Substitutions in a nanobody against a TIGR01244 family protein

The target was a TIGR01244 family protein from Hyphomicrobiales.

Target sequence: MDIKQIDDCFSTTGQIRPEQVEALAAEGYRLIVCNRPDGEDAGQPAFAEIAEAASKAGISAVHIPMTGAPTGAQVDALRNAMAGVDGKILGYCRSGARSQKIHAALND

Starting nanobody (VHH), numbered sequentially along the chain: EVQLVESGGGLVQAGGSLRLFCAASGFTLDDLLAAWLRQAPGKRREWVALINKDGGTRYADSVKDRFTISRDNAKNTVSLQMNSLKPEDTAIYFCARQGVYYGRLWGQGTQVTVSS

Computed backbone of the complex, before any changes:
């Protein structure tokens, strides 16, 4: 799993699997942000599967699916999700690129 | 040591005003986004206001037109002027900077209590 650290609280990666969530929680991640719409690729875990694994691991997950540039509403949703979290945050999509773009927009 | 220290909170009547201050030490705020967050009893922490390095500001809808964030780079501080205060503004207010703005706070915050 290629996690790219963006700042001291936020990192990005490509698609994760439900089986990886407990290890992420053990590493200090407290919020998982999915920027990937369901059904992009065959065999892609649904966000609901990631959210269930997060709940079992005692951490939060939020779905902010993006197909292009982030909208103001999507950026506000991310701000609200992150404000309630005391710990590391992992954004993911297919490659991590959409998660990096929405993070960059937080400073707008 | 890197620290953000909040001050200026207190008890105020509804309709009144308070000014909060955030002092940074161990680093310079000049090039950073700074923010105020708040947490009311029994509620999740929410963002309130932010100011970017260029002086641009953004506010949560609930405080827009009543609160003003500003920075003083010479004093390495950020402040929040709060006017027309309402009981729903009662909360602990936290200062944050880019990179830790969303999940990590360096002080205990400053309590604001607005009575009717």
């Amino acid at each position: 799993m290629d996690i790219k650290q963006i700042d001291d609280c936020f990192s990005t990666t490509g698609q994760i699997r439900p089986e990886q969530v407990e290890a992420l929680a053990a590493e200090g991640y407290r919020l998982i942000v999915c920027n990937r719409p369901d059904g992009e690729d065959a065999g892609q875990p649904a966000f609901a599967e990631i959210a269930e694994a997060a709940s079992k691991a005692g951490i939060s997950a939020v779905h902010i699916p993006m197909t292009g540039a982030p909208t103001g509403a999507q950026v506000d949703a991310l701000r609200n999700a992150m404000a309630g979290v005391d710990g590391k945050i992992l954004g993911y999509c297919r490659s991590g690129a959409r998660s990096q773009k929405i993070h960059a927009a937080l400073n707008d | 040591e890197v620290q953000l220290v909040e001050s200026g909170g207190g008890l105020v009547q509804a309709g009144g005003s308070l000014r909060l201050f955030c002092a940074a030490s161990g680093f310079t705020l000049d090039d950073l986004l700074a923010a105020w967050l708040r947490q009311a009893p029994g509620k999740r922490r929410e963002w309130v206001a932010l100011i970017n390095k260029d002086g641009g500001t953004r506010y949560a809808d609930s405080v827009k037109d009543r609160f003003t964030i500003s920075r003083d780079n010479a004093k390495n501080t950020v402040s929040l002027q709060m006017n027309s205060l309402k009981p729903e503004d009662t909360a602990i207010y936290f200062c944050a900077r880019q990179g830790v703005y969303y999940g990590r706070l360096w002080g205990q915050g400053t309590q604001v209590t607005v009575s009717s």

All structures and effects on binding were predicted from computer models, and none was measured.

1. The first design put serine in place of Gly99 and asparagine in place of Arg104, both in the binder's CDR3 loop. The starting nanobody, which served as the reference, had no reliable placement on the target, so neither old residue had assignable contacts. Predicted affinity decreased. The variant could not be placed either, leaving the loss without a structural explanation.

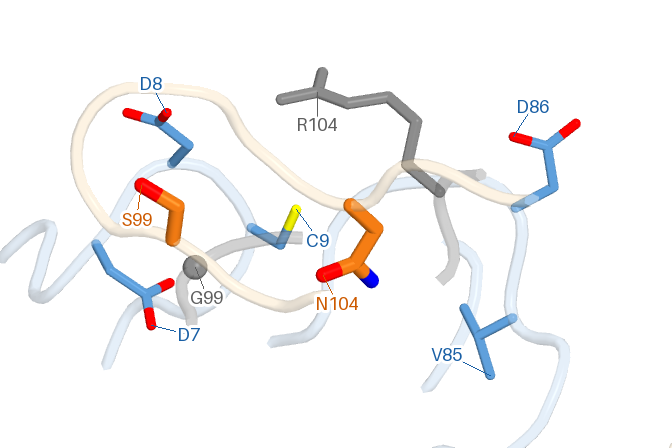
Ser99 and Asn104 with target Asp7, Asp8, Cys9, Val85 and Asp86; in close-ups, old side chains are gray, new ones orange and target residues blue. Only one of the repeated predictions is pictured each time, with dashes for its possible hydrogen bonds; a bond that most other predictions lack is treated as absent in the text.

2. Again from the starting sequence, arginine went in place of Leu33 in CDR1 and valine in place of Arg104, neither old residue having known partners. The pair was computed to be unfavorable. In effect it moved a positive charge from one loop to another, and no definite binding mode emerged.

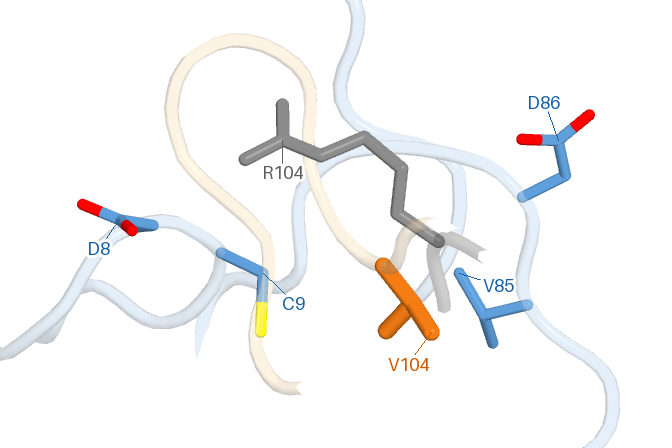
Valine in place of binder Arg104, with target Asp8, Cys9, Val85 and Asp86.

3. Glutamine in place of Arg58, in CDR2, was combined with valine in place of Gly103, in CDR3. The original contacts of both were unknown. The modelled interaction got weaker, and the binder's position stayed uncertain. Losing a charge or stiffening the loop with a branched residue could each have contributed.

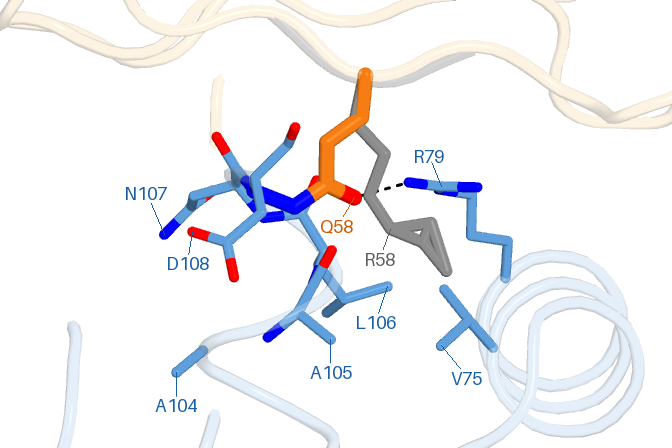
Glutamine in place of binder Arg58, superimposed, with target Val75, Arg79 and Ala104 through Asp108.

4. This design carried tyrosine in place of Arg58 and asparagine in place of Tyr102, two binder residues with no established contacts. The substitutions were predicted to diminish binding. An aromatic ring was gained in CDR2 and lost from CDR3, but no dependable complex showed which change mattered.

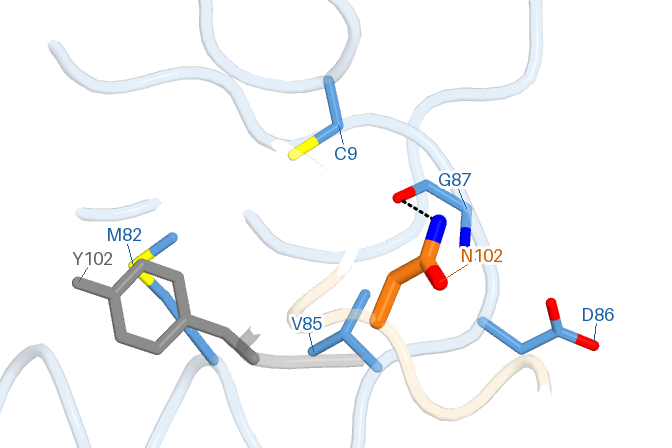
Asparagine in place of binder Tyr102, superimposed, with target Cys9, Met82, Val85, Asp86 and Gly87.

5. Two CDR3 neighbors with undefined partners changed together, with methionine in place of Gly103 and serine in place of Arg104. The combination was expected to hurt. It shifted bulk along the loop and removed a charge without settling the binder on the target.

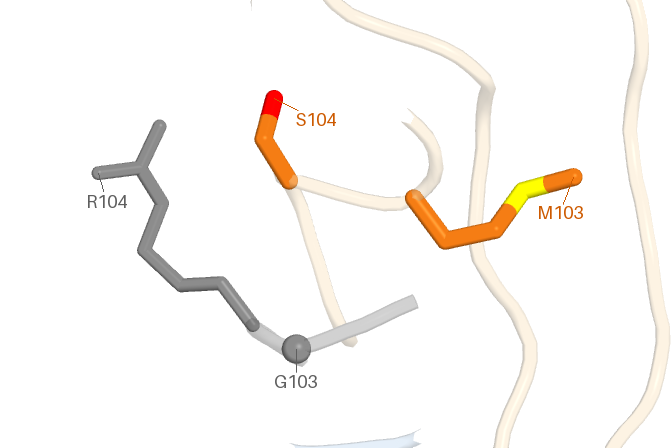
Met103 and Ser104 overlaid on the binder's Gly103 and Arg104, with no target residue near enough to draw.

6. The same positions, still without assigned contacts, received histidine in place of Gly103 and phenylalanine in place of Arg104. Predicted affinity decreased, and the starting nanobody remained the reference. The rings produced no trustworthy placement. Polar, aliphatic and aromatic replacements for Arg104 had now all accompanied losses, hinting that the arginine was useful, although it had never been changed alone.

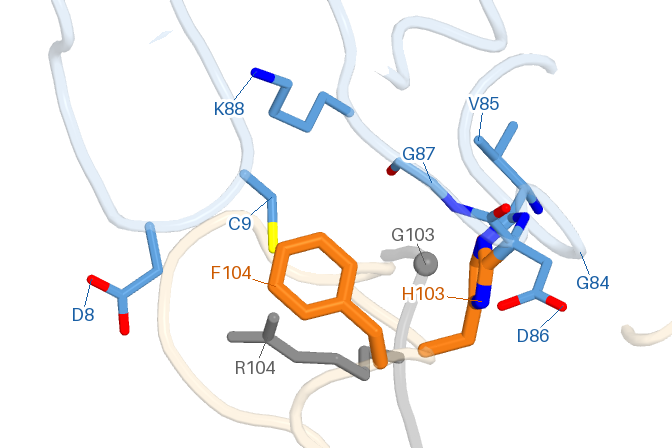
The binder's new His103 and Phe104, with target Asp8, Cys9 and Gly84 through Lys88.

7. Phenylalanine in place of Gln98 came with arginine in place of Tyr101, at two CDR3 sites whose contacts were likewise unknown. Predicted affinity increased, and this design became the reference. The binder now adopted a definite position, yet neither new side chain held a consistent contact, so the contacts did not explain the gain. Extra positive charge may have suited a surface bearing target Asp7, Asp8 and Asp86, but the two substitutions could not be separated.

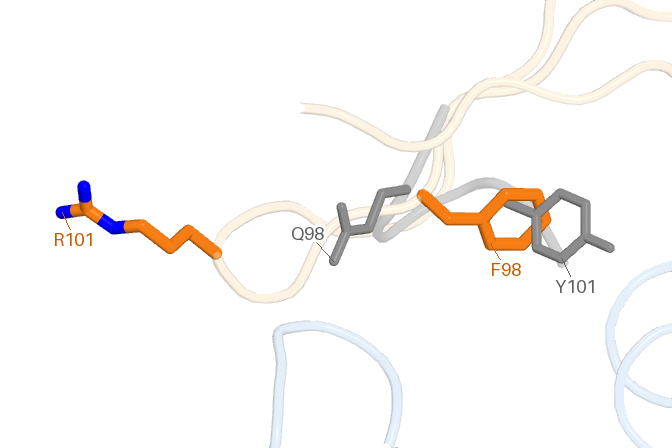
Phe98 and Arg101 overlaid on the binder's Gln98 and Tyr101, with no target residue within drawing range.

8. In CDR2, phenylalanine went in place of Asn52 and leucine in place of Arg58. Asn52 had grazed target Asn107 and Asp108, while Arg58 lay near another positive residue, target Arg79. The modelled interaction got much weaker, and the binder lost its defined position. Any relief of repulsion was apparently outweighed, perhaps because two hydrophobic side chains were poorly matched to this polar, charged patch.

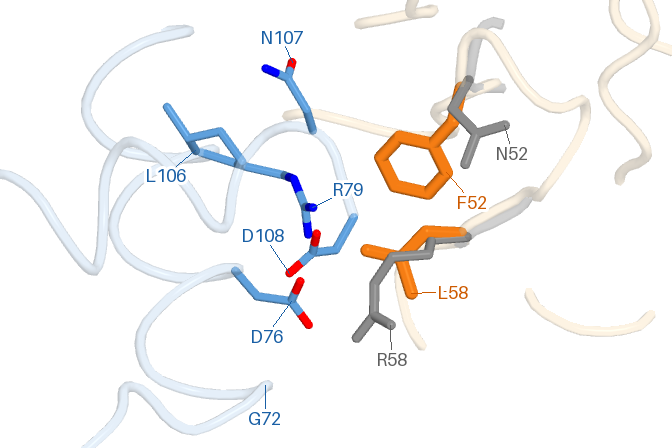
The binder's new Phe52 and Leu58, superimposed, with target Gly72, Asp76, Arg79, Asn107 and Asp108.

9. The next design had glycine in place of Arg58 and proline in place of Val100. The arginine had been close to target Arg79, and the valine had brushed target Ile6, Asp7 and Asn107. These changes were computed to be strongly unfavorable, and no reliable complex remained. Glycine loosens a backbone, whereas proline restricts it and removes an amide hydrogen, so either could have disturbed the shape of its loop.

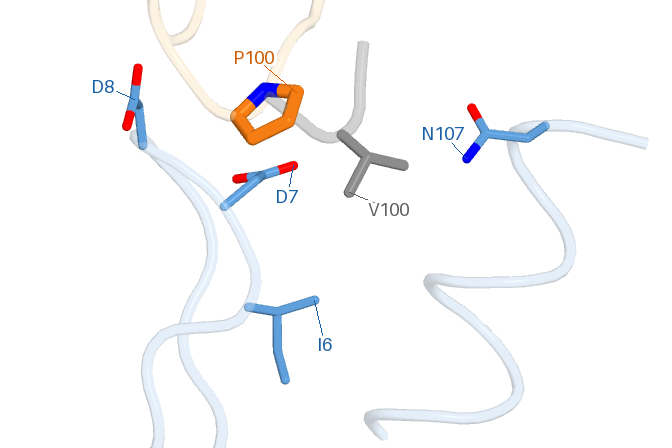
Proline in place of binder Val100, with target Ile6, Asp7, Asp8 and Asn107.

10. Serine in place of Tyr102 was paired with proline in place of Arg104. Tyr102 had only skimmed target Asp8, but Arg104 had rested against target Cys9 and hydrogen-bonded to the backbone of target Met82, Val85 and Gly87. Predicted affinity decreased sharply. The binder could no longer be placed with confidence. Proline cannot donate hydrogen bonds as arginine does, a plausible cause, though losing the tyrosine may also have counted.

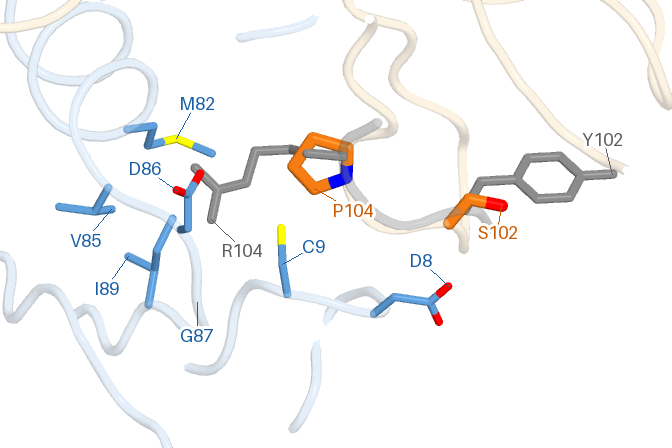
The binder's new Ser102 and Pro104, superimposed, with target Asp8, Cys9, Met82, Val85 and Gly87.

11. Valine went in place of Leu33, and glutamine in place of Phe98 restored the original residue there. Leu33 had lain against target Asn107, while Phe98 had no regular partner. The pair was predicted to boost binding and was carried forward, giving a reference with Val33 and Arg101. Val33 kept the contact with Asn107, and Gln98 made no lasting one, so the contacts offered little explanation. A shorter side chain may have fitted better at position 33, or a polar one may have suited position 98.

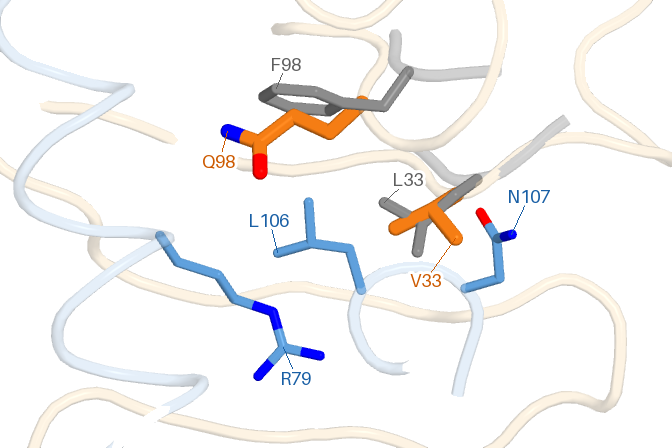
The substitutions to Val33 and Gln98 in the binder, with target Arg79, Leu106 and Asn107.

12. This design introduced aspartate in place of Leu50 and serine in place of Arg104. The leucine had leaned on target Arg79 and the arginine on target Cys9. Together the substitutions were expected to hurt badly. Although aspartate might seem a natural partner for Arg79, no credible binding mode was found. The cost of partly burying a carboxylate, the loss of the long arginine side chain, or both could have been responsible.

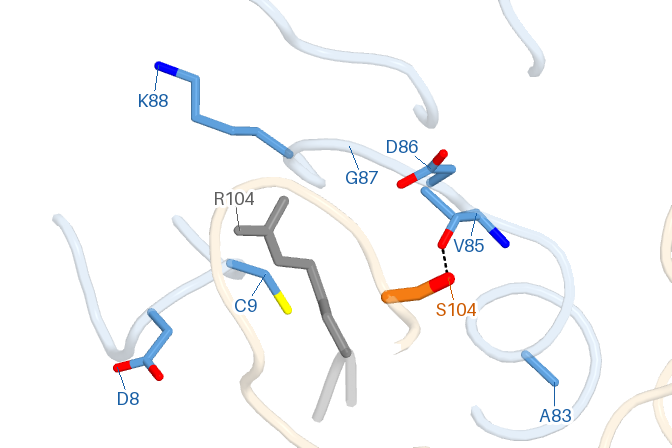
Serine in place of binder Arg104, with target Asp8, Cys9, Ala83 and Val85 through Lys88.

13. Serine in place of Gln98 accompanied tyrosine in place of Arg101. Gln98 had no persistent contact, and Arg101 only just reached target Asp8. The modelled interaction got weaker. Ser98 found no partner, and Tyr101 lightly touched target Arg79 and Ala83. Elsewhere, binder Leu37 left target Ala83, binder Trp47 left target Asp76, and binder Arg45 lost its salt bridge to target Asp86. The loop changes therefore seemed to have shifted the whole nanobody at the expense of its framework contacts.

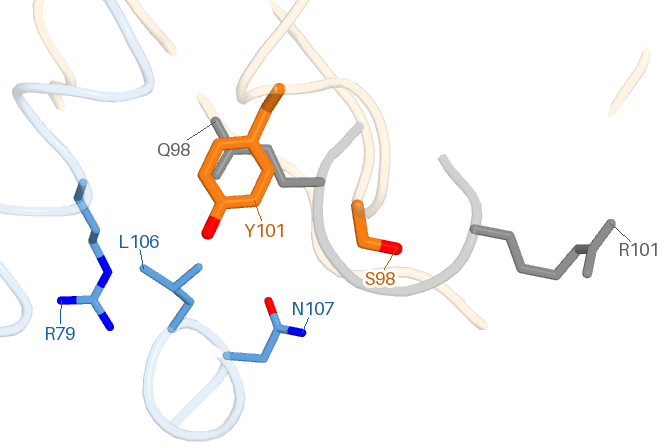
The binder's new Ser98 and Tyr101, superimposed, with target Arg79, Leu106 and Asn107.

14. Glutamate was put in place of Val100 and lysine in place of Arg104. Val100 had made glancing contact with target Asp7, His103 and Asn107, and Arg104 had sat against target Cys9. The design was predicted to diminish binding. Glu100 formed a backbone-to-backbone hydrogen bond with target Asp8 but brought the two negative side chains close, and Lys104 held no steady contact. Repulsion and lost packing probably outweighed the gains, which included a hydrogen bond from binder Arg44 to the backbone of target Ala81.

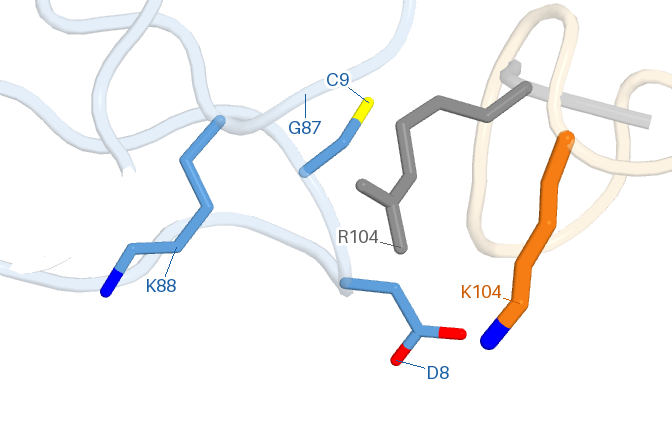
Lysine in place of binder Arg104, with target Asp8, Cys9, Gly87 and Lys88.

15. Tyrosine in place of Arg101 was next combined with methionine in place of Arg104. The former arginine had been at the edge of target Asp8, the latter against target Cys9. A large decrease in predicted affinity followed, and the binder's placement became uncertain. Methionine offers length without charge, and removing two positive charges from CDR3 may have cost it attraction to the acidic stretch around Asp8.

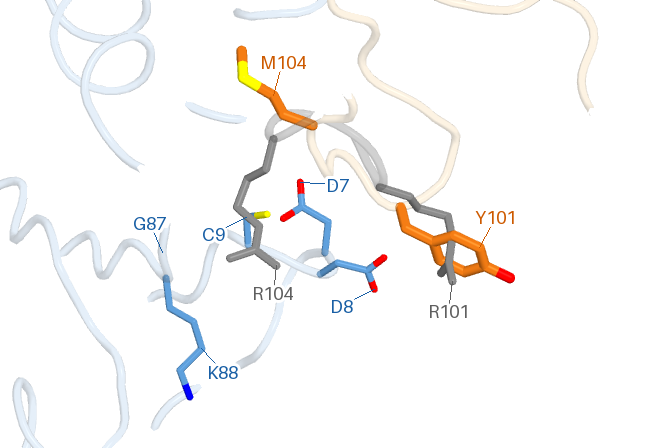
The binder's new Tyr101 and Met104, with target Asp7, Asp8, Cys9, Gly87 and Lys88.

16. CDR2 received asparagine in place of Leu50 and glycine in place of Asp54. Leu50 had packed against target Arg79, whereas Asp54 had no stable contact. Predicted affinity increased greatly, making this the new reference. Asn50 still lay against Arg79, and Gly54 had no regular partner. Binder Asn52 now packed against target Asp108 and binder Arg58 against target Gly72, while binder Trp106 lost its contact with target Asp86. A neutral amide may have suited Arg79 without the burial cost of aspartate. Alternatively, glycine may have let the loop settle closer or removed an unhelpful negative charge.

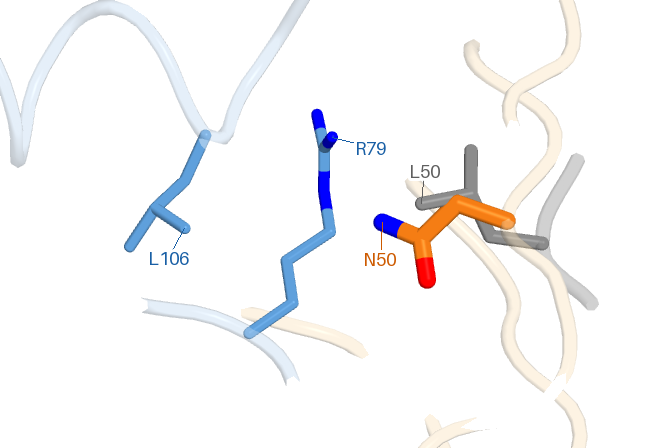
Asparagine in place of binder Leu50, with target Arg79 and Leu106.

17. Tyrosine went in place of Arg58 and tryptophan in place of Tyr102. In the reference, Arg58 lay against target Gly72 and Asp76, hydrogen-bonding to the backbone of the first and forming a salt bridge with the second, despite the nearby target Arg79. Tyr102 had no consistent partner. The pair was computed to be highly unfavorable, and no well-defined complex survived. Loss of the arginine's polar network was the likeliest reason, although the bulk of tryptophan could not be excluded.

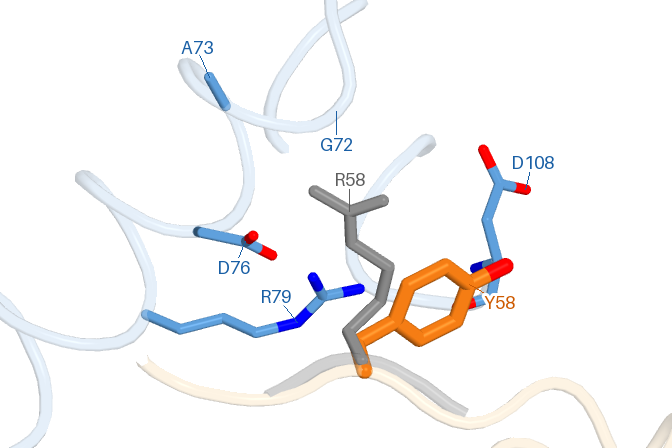
Tyrosine in place of binder Arg58, superimposed, with target Gly72, Ala73, Asp76, Arg79 and Asp108.

18. Phenylalanine in place of Leu29, in CDR1, was tried with arginine in place of Lys53, in CDR2. Neither old residue had regularly touched the target. Predicted affinity was essentially unchanged, and the reference was kept. The new side chains also stayed out of steady contact, which probably explained why they were tolerated.

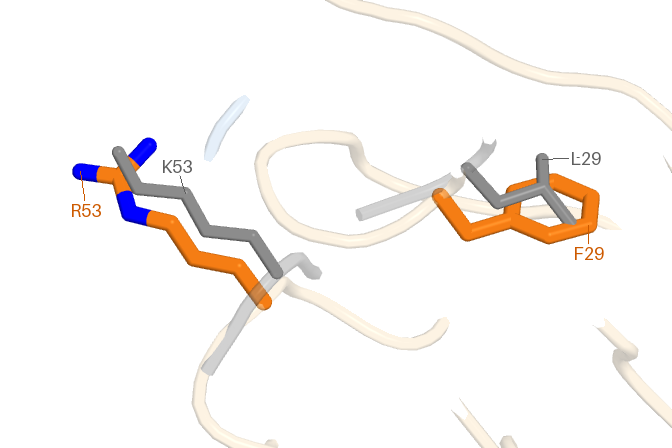
The binder's new Phe29 and Arg53, with no target residue close enough to show.

19. This design had phenylalanine in place of Gln98 and leucine in place of Tyr102. Gln98 now rested on target Leu106, while Tyr102 lacked a lasting contact. The modelled interaction stayed about as strong, and the substitutions were not carried forward. Phe98 lay against target Arg79 instead, and Leu102 found no partner, so one packing contact may simply have replaced another of similar worth.

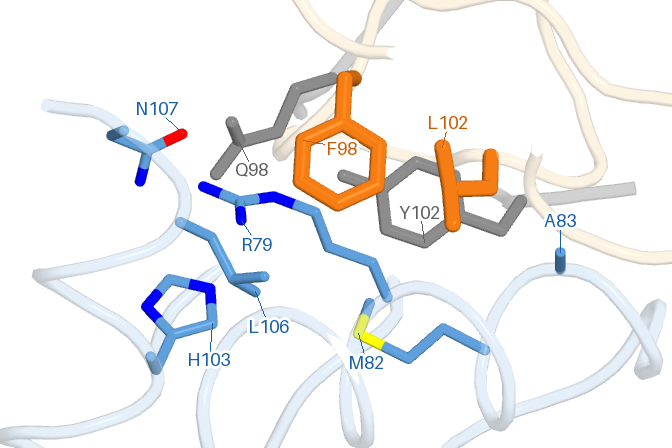
The binder's new Phe98 and Leu102, with target Arg79, Met82, Ala83, His103, Leu106 and Asn107.

The best overall was design 16, whose predicted affinity was far above that of the starting nanobody and whose interface was modelled with confidence. It carried valine in place of Leu33, asparagine in place of Leu50, glycine in place of Asp54 and arginine in place of Tyr101.

Final sequence: EVQLVESGGGLVQAGGSLRLFCAASGFTLDDLVAAWLRQAPGKRREWVANINKGGGTRYADSVKDRFTISRDNAKNTVSLQMNSLKPEDTAIYFCARQGVRYGRLWGQGTQVTVSS

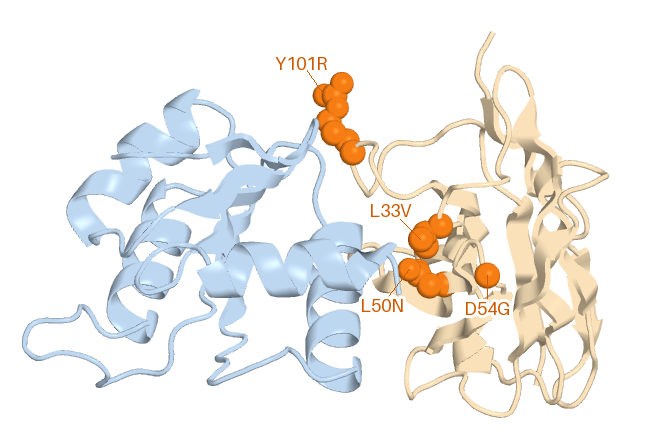
The whole final complex, with the target pale blue, the binder pale orange and the side chains that differ from the start as orange spheres.

The predictions favored a binder that covered the target's largely helical stretch from Gly72 to Asp86 with both CDR2 and framework residues. At one end, binder Arg58 supplied a long, positive hydrogen-bond donor for target Gly72 and Asp76. In the middle, the large ring of binder Trp47 lay across target Asp76, Arg79 and Asn80, with a backbone hydrogen bond to Asn80, and the aliphatic binder Leu37 covered target Ala83. At the other end, binder Arg44 touched target Gly84 and bonded to the backbone of Ala81, while binder Arg45 bonded to the backbone of target Ala83 and paired with Asp86. These framework residues were never substituted, so their importance was inferred from contacts alone.

Beside this core, the favored design used modest, uncharged side chains: binder Val33, Asn50, Asn52 and Gln98 met target Asn107, Arg79, Asp108 and Leu106, respectively, with phenylalanine apparently tolerated at position 98. The predictions also favored designs with Gly54, Arg101 and Arg104, although none was among the main contacts of the final complex. They disfavored every design that replaced Arg58 or Arg104, even with lysine at 104, and those with tyrosine restored at 101, an acidic residue at 50 or 100, or proline at 100 or 104. Because substitutions always came in pairs, each of these single-position preferences remained an inference.